# Nanobody replacements against a bacterial thioredoxin

The target is a bacterial thiol reductase thioredoxin.

Target sequence: MNRGILYFSAPWCGPCKVMSPLIEQMEKQGKIKVKKINVDYDAQMPQKYSVKSVPTLILTDLDGNEISRKIGNLSEQQIQDFYNG

Starting nanobody, numbered sequentially along the chain: QVQLVESGGGSVQAGGSLRLSCAASGVTFSIEYMGWFRQAPGKQREFVAAILLDNGEIYYADSVKGRFTITRDNAKNTMYLQMDSLKPEDTAVYYCNAWVWSGGNSLQAYWGQGTQVTVSS

A model of the two together, with the target as the first chain:
């Protein structure tokens, strides 16, 4: 599958504390490809993709072009559907 | 509508001091993070300092540790950055950033317009 997820989060973000372990587990299981961006220290990636909320998932193609995005907590099935859709 | 307003920028000789302020207004839900970033001409915006509002933890970039101090006025949603022993390398536009609970399962970022700091050798 020629796509990936950019996952924007922060360790102090309450909703992210619930979603980040799930994202990591799904990546380890090979269910999704993800790059995790910590907005604490990275101002560049949020600017590039106009990300104004955490947690945010952005589905991209191989060139980094945005296909779609979701804001807020998602269940495992919702993340899987987002990645596959 | 949340707004962040920076003030306190200006020009100073190397070794001098400046104090920046960031006042947050229009906040309906809690602020979880307030921080300072800066951008020098021709460079990428970089982290300077932050305070986490849930536990009071404070973080500094290595390049400013020992010279800059972040503080917060608990009553006024105002953050300050005391900048001492300023160097020409500190010359940049300084931006206030806050992440505010948005009433759901996410936080929303807000940025100020920036304040110029210029340090002459």

All structures and binding effects here are computed, so however plausible they look, none has been measured.

## 1. p.Ser106Ile and p.Ala109Gln

In the binder's CDR3, Ser106 grazes the target around Pro15 and Ile71, while Ala109 rests on target Lys52 and hydrogen-bonds to it backbone to backbone. With both replacements, the binder is predicted to bind less readily, so the starting design remains the template (the best design so far).

The mutant has no reliable placement. Either larger side chain might crowd the loop.

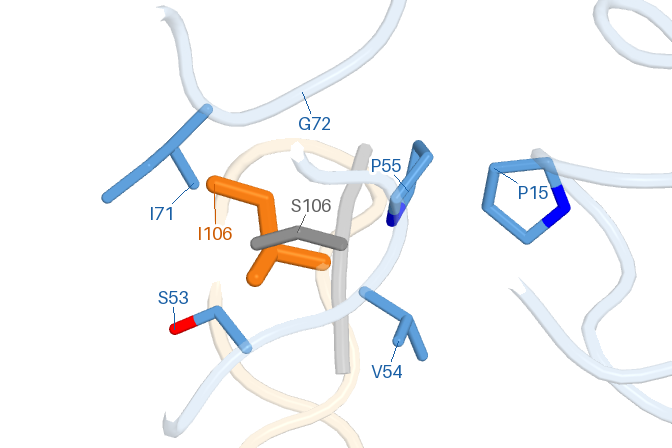
p.Ser106Ile near target Pro15, Val54 and Ile71, with the old side chain gray, the new one orange and target residues blue. Here and below, any dashes link polar atoms that lie close in one sampled model; the text follows the consensus of the predictions, so the two can differ.

## 2. p.Tyr33Phe

Tyr33 in CDR1 lies against target Trp12 and hydrogen-bonds to the backbone of target Asp40. It would seem that this replacement leaves predicted affinity lower, and the template stays.

Phe33 keeps the Trp12 contact but has no hydroxyl to offer Asp40, which probably explains the loss.

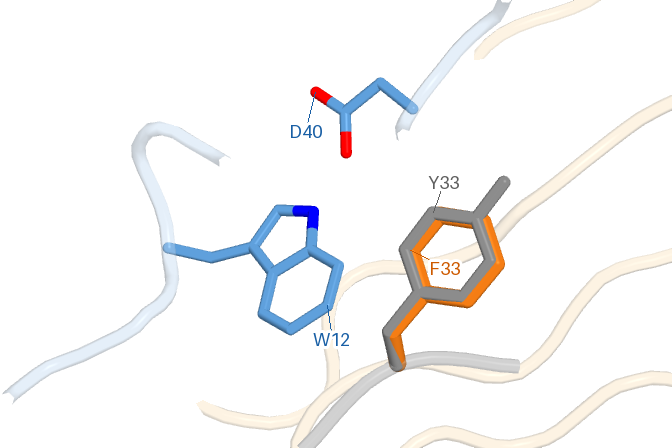
p.Tyr33Phe beside target Trp12 and Asp40.

## 3. p.Tyr33Arg and p.Ser106Tyr

Tyr33 again gives up its place by target Trp12 and Asp40, and Ser106 its faint contacts. The computed consequence for complex formation is a gain, making this mutant the template.

Arg33 still lies against Trp12 and forms a salt bridge with Asp40, while Tyr106 settles on target Ser53 and Ile71. Both charge pairing and added surface contact could help, and their shares cannot be separated.

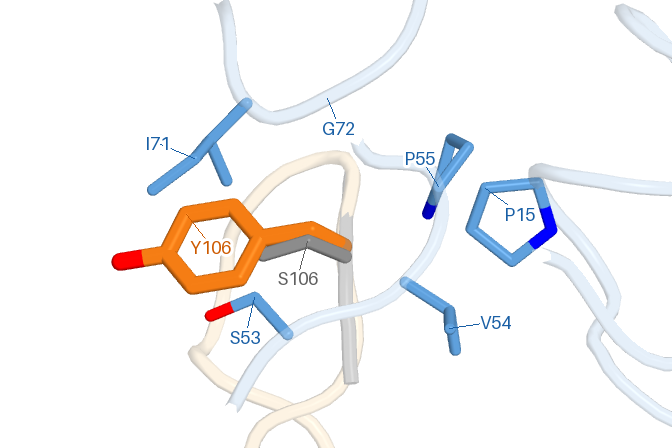
p.Ser106Tyr among target Pro15, Ser53 and Ile71.

## 4. p.Gln108Glu

Gln108 in CDR3 touches target Lys52 and hydrogen-bonds to its backbone and to target Ser53. Predicted affinity after the replacement stands about level with that of the template, which is kept.

Glu108 only brushes these residues. Perhaps the hydrogen bonds are worth little, or attraction to the lysine offsets their loss.

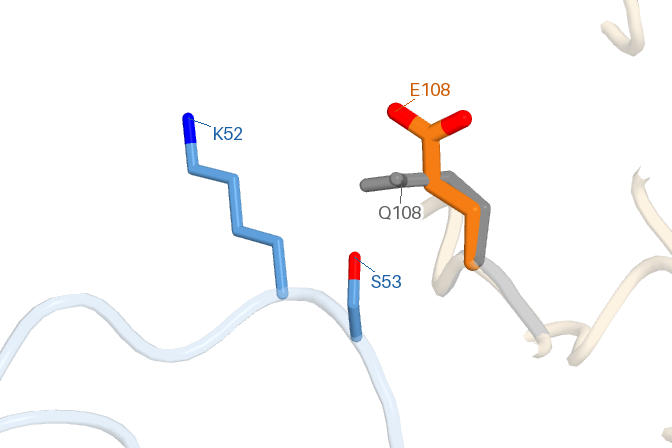
p.Gln108Glu next to target Lys52 and Ser53.

## 5. p.Glu32Gly, p.Arg33Gly and p.Leu107Arg

Binder Glu32, Arg33 and Leu107 all touch target Trp12. Arg33 also pairs with Asp40, while Leu107 covers target Cys13 and Pro15 and shares a backbone hydrogen bond with Val54. Per the model, these replacements probably lower affinity sharply, and they are dropped.

No dependable complex emerges. The glycines remove contact surface and the arginine brings charge to a nonpolar patch, so several causes are plausible.

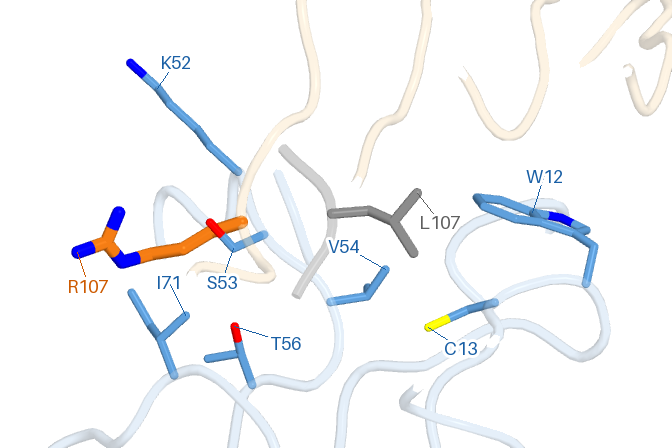
p.Leu107Arg laid onto the earlier design's pose, near target Trp12, Cys13 and Val54.

## 6. p.Tyr106Pro, p.Leu107Phe and p.Gln108Leu

This CDR3 stretch meets target Ser53 and Ile71 through Tyr106, the Cys13 patch through Leu107, and Lys52 and Ser53 through Gln108. The mutant's predicted affinity decreases greatly, leaving the template in place.

Its position on the target is uncertain. Proline's restricted backbone or phenylalanine's bulk may disturb the bond to target Val54.

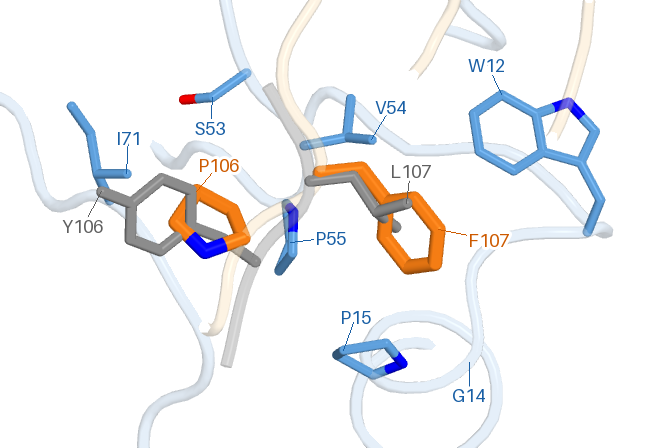
p.Leu107Phe and p.Tyr106Pro near target Trp12, Pro15 and Ile71.

## 7. p.Glu32Gln and p.Arg33Thr

Both original CDR1 residues lean on target Trp12, with Arg33 reaching on to Asp40. So altered, the binder is expected to bind far less readily, and neither replacement is kept.

The model cannot settle on a binding mode. Threonine is short and uncharged, so I suspect the missing salt bridge, though Gln32 may contribute.

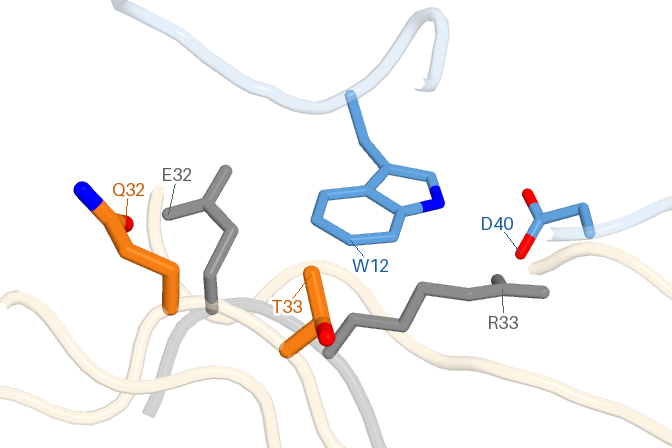
p.Arg33Thr and p.Glu32Gln by target Trp12 and Asp40.

## 8. p.Trp99Val and p.Ala109Asp

Trp99 in CDR3 spans target Trp12, Val39 and Lys52 through Val54, while Ala109 holds the Lys52 backbone. These replacements appear to leave modelled affinity much lower, so the template stands.

There is no trustworthy arrangement to inspect. Valine cannot fill a tryptophan's space, although the new charge at 109 could also be responsible.

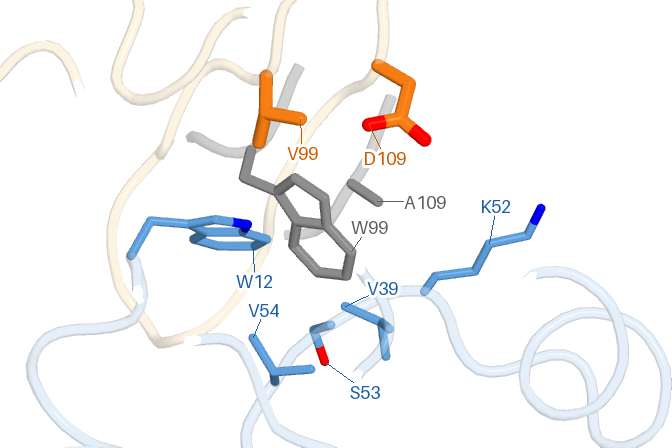
p.Trp99Val and p.Ala109Asp with target Trp12, Val39 and Lys52.

## 9. p.Arg33Tyr, p.Tyr106Arg and p.Leu107Met

In the template, Arg33 pairs with target Asp40, Tyr106 rests on Ser53 and Ile71, and Leu107 covers the Cys13 patch. The predicted consequence for complex formation is a loss, and the mutant is set aside.

Tyr33 trades the salt bridge for a hydrogen bond to the Asp40 backbone, and Arg106 only skims the target. Met107 preserves leucine's contacts and adds packing on target Val54, making the other two replacements likelier causes.

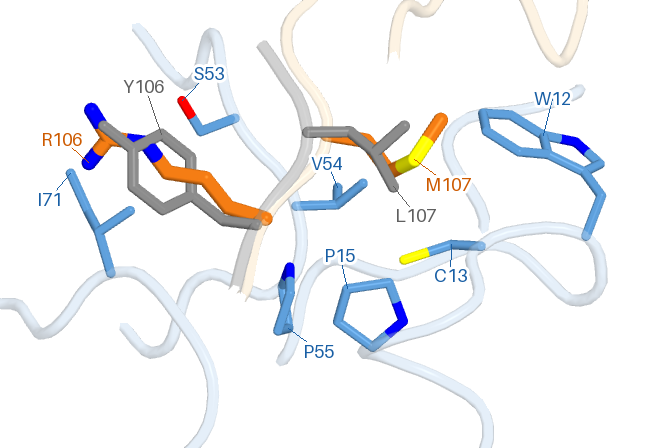
p.Leu107Met and p.Tyr106Arg near target Cys13, Val54 and Ile71.

## 10. p.Trp101Pro

Trp101 in CDR3 lies against target Pro15. Computed affinity after this replacement stands above that of the template, and the mutant takes over.

Pro101 makes no lasting contact with the target, so its own contacts don't explain the gain. Proline may favor a loop shape suited to binding.

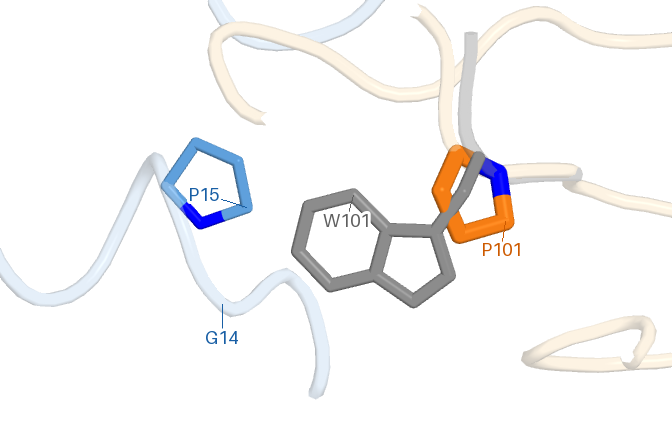
p.Trp101Pro beside target Gly14 and Pro15.

## 11. p.Arg33Gly and p.Leu107Trp

Arg33 links target Trp12 and Asp40, and Leu107 now nestles among target Trp12, Cys13, Pro15 and Val54. Per the model, the pair probably lowers affinity substantially, so it is discarded.

No convincing complex is found. Glycine forfeits the salt bridge, and tryptophan may be too large for leucine's place.

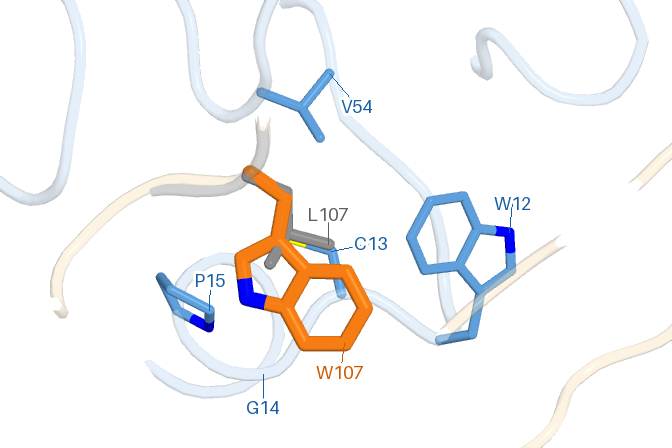
p.Leu107Trp among target Trp12, Cys13, Pro15 and Val54.

## 12. p.Leu107Tyr

Here Leu107 alone is replaced, in that same nonpolar patch. The mutant's predicted affinity decreases, and leucine stays.

Tyr107 retains target Trp12, Cys13, Pro15 and the backbone bond to Val54, but no longer nests against Val54. Binder Arg45 gains a contact with target Ala43. A flat, hydroxyl-bearing ring seems to fit less well than an aliphatic chain.

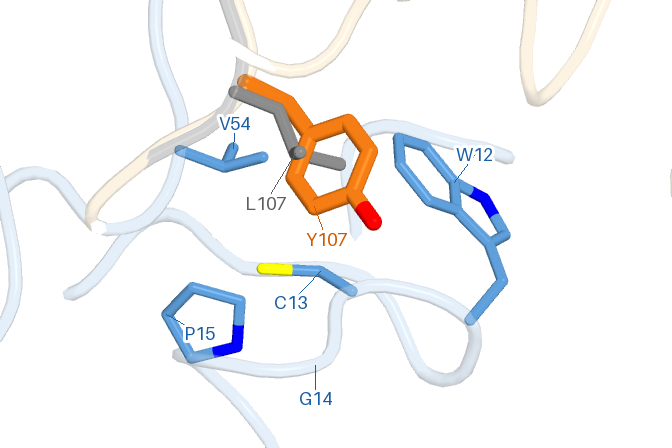
p.Leu107Tyr by target Trp12, Cys13, Pro15 and Val54.

## 13. p.Leu52Met, p.Asp54Ser and p.Gln108Glu

In the binder's CDR2, Leu52 touches target Trp12 and Asp54 has no regular partner. Gln108 hydrogen-bonds to target Lys52 and Ser53. With these replacements, the binder is predicted to bind more readily and becomes the template.

Met52 keeps Trp12, Ser54 stays clear of the target, and Glu108 loses the hydrogen bonds. Binder Trp99 and Ala109 also stop packing against Lys52, as does Leu107 against Trp12, so contacts don't account for the gain. Glu108 alone was about neutral earlier, which tentatively points to CDR2.

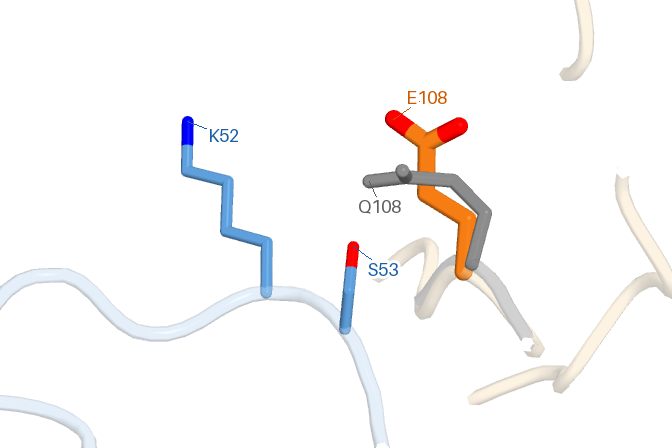
p.Gln108Glu alongside target Lys52 and Ser53.

## 14. p.Gly103Ser

Gly103 in CDR3 has no persistent target contact. It would seem that the replacement leaves predicted affinity about where it was, and the template is unchanged.

Ser103 finds no partner either, suggesting room for a small side chain but no reward.

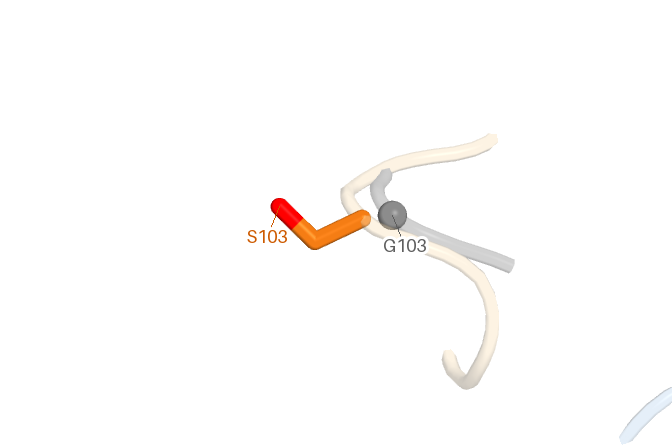
p.Gly103Ser, with no target residue close enough to draw.

## 15. p.Ser102Ala and p.Gly104Pro

In the same loop, Ser102 makes no steady contact and Gly104 grazes target Pro15. The modelled consequence for complex formation is a gain, and both replacements enter the template.

Ala102 and Pro104 engage the target no more than their predecessors. Binder Gln44 picks up target Ala43 but loses a hydrogen bond to the target's own Gln44. A stiffer loop might explain the gain, though neither replacement is tested alone.

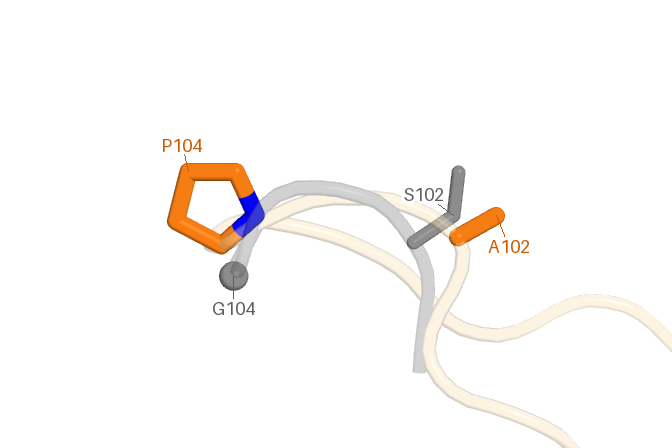
p.Gly104Pro and p.Ser102Ala, with no target residue near enough to show.

## 16. p.Glu32Lys

By now, binder Glu32 has no consistent target contact. Predicted affinity after this charge reversal stands below that of the template, so glutamate stays.

Lys32 brushes target Trp12. In the framework, Phe37 shifts from target Asp40 to Ala43, while binder Gln44 leaves Ala43 and regains its bond to target Gln44. A positive charge beside Arg33 may be unfavorable, but the contacts give no clear explanation.

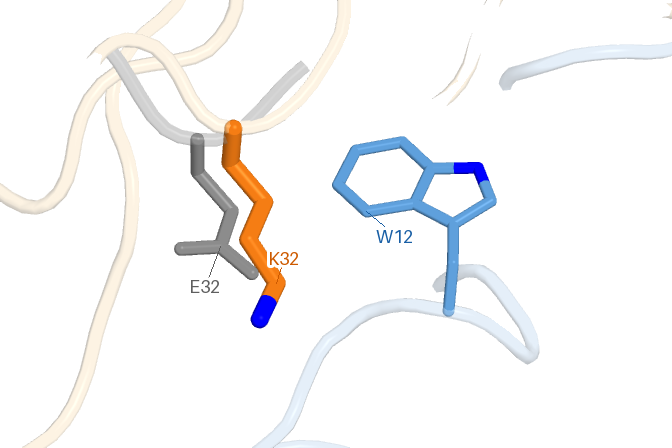
p.Glu32Lys near target Trp12.

## What this target wants

The best design is mutant 15, with a confidently modelled interface and predicted binding far better than at the start. It carries p.Tyr33Arg, p.Leu52Met, p.Asp54Ser, p.Trp101Pro, p.Ser102Ala, p.Gly104Pro, p.Ser106Tyr and p.Gln108Glu.

Final sequence: QVQLVESGGGSVQAGGSLRLSCAASGVTFSIERMGWFRQAPGKQREFVAAIMLSNGEIYYADSVKGRFTITRDNAKNTMYLQMDSLKPEDTAVYYCNAWVPAGPNYLEAYWGQGTQVTVSS

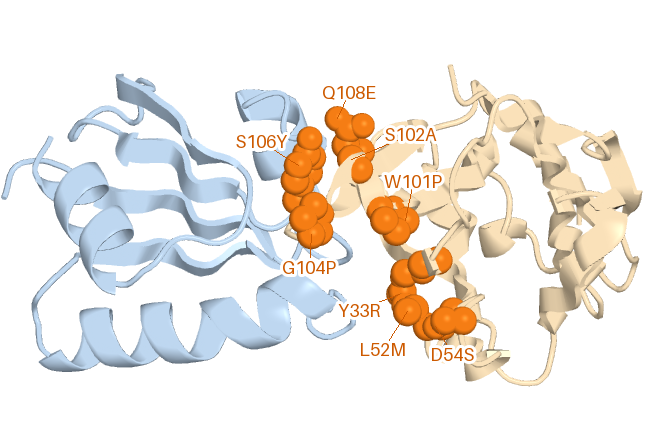
The whole final complex, with the target pale blue, the binder pale orange and side chains that differ from the start as orange spheres.

The predictions favor surrounding target Trp12 with binder Arg33, Met52 and Trp99. Position 33 seems to need length and a polar end for target Asp40, and the best designs use arginine. At 99, a large aromatic spans target Val39, Ser53 and Val54. Framework Phe37, Gln44 and Phe47 cover the target's Asp40 to Gln44 region.

In CDR3, they favor aliphatic leucine at 107 over target Cys13 and Pro15, tyrosine at 106 against Ile71, and intact backbone bonds from Leu107 to target Val54 and Ala109 to target Lys52. Proline helps at 101, and possibly at 104, with little direct contact.

They disfavor phenylalanine at 33, tyrosine at 107 and lysine at 32. On evidence from combined replacements only, they also argue against short side chains at 33 or 99, other rings or arginine at 107, and larger polar residues at 109.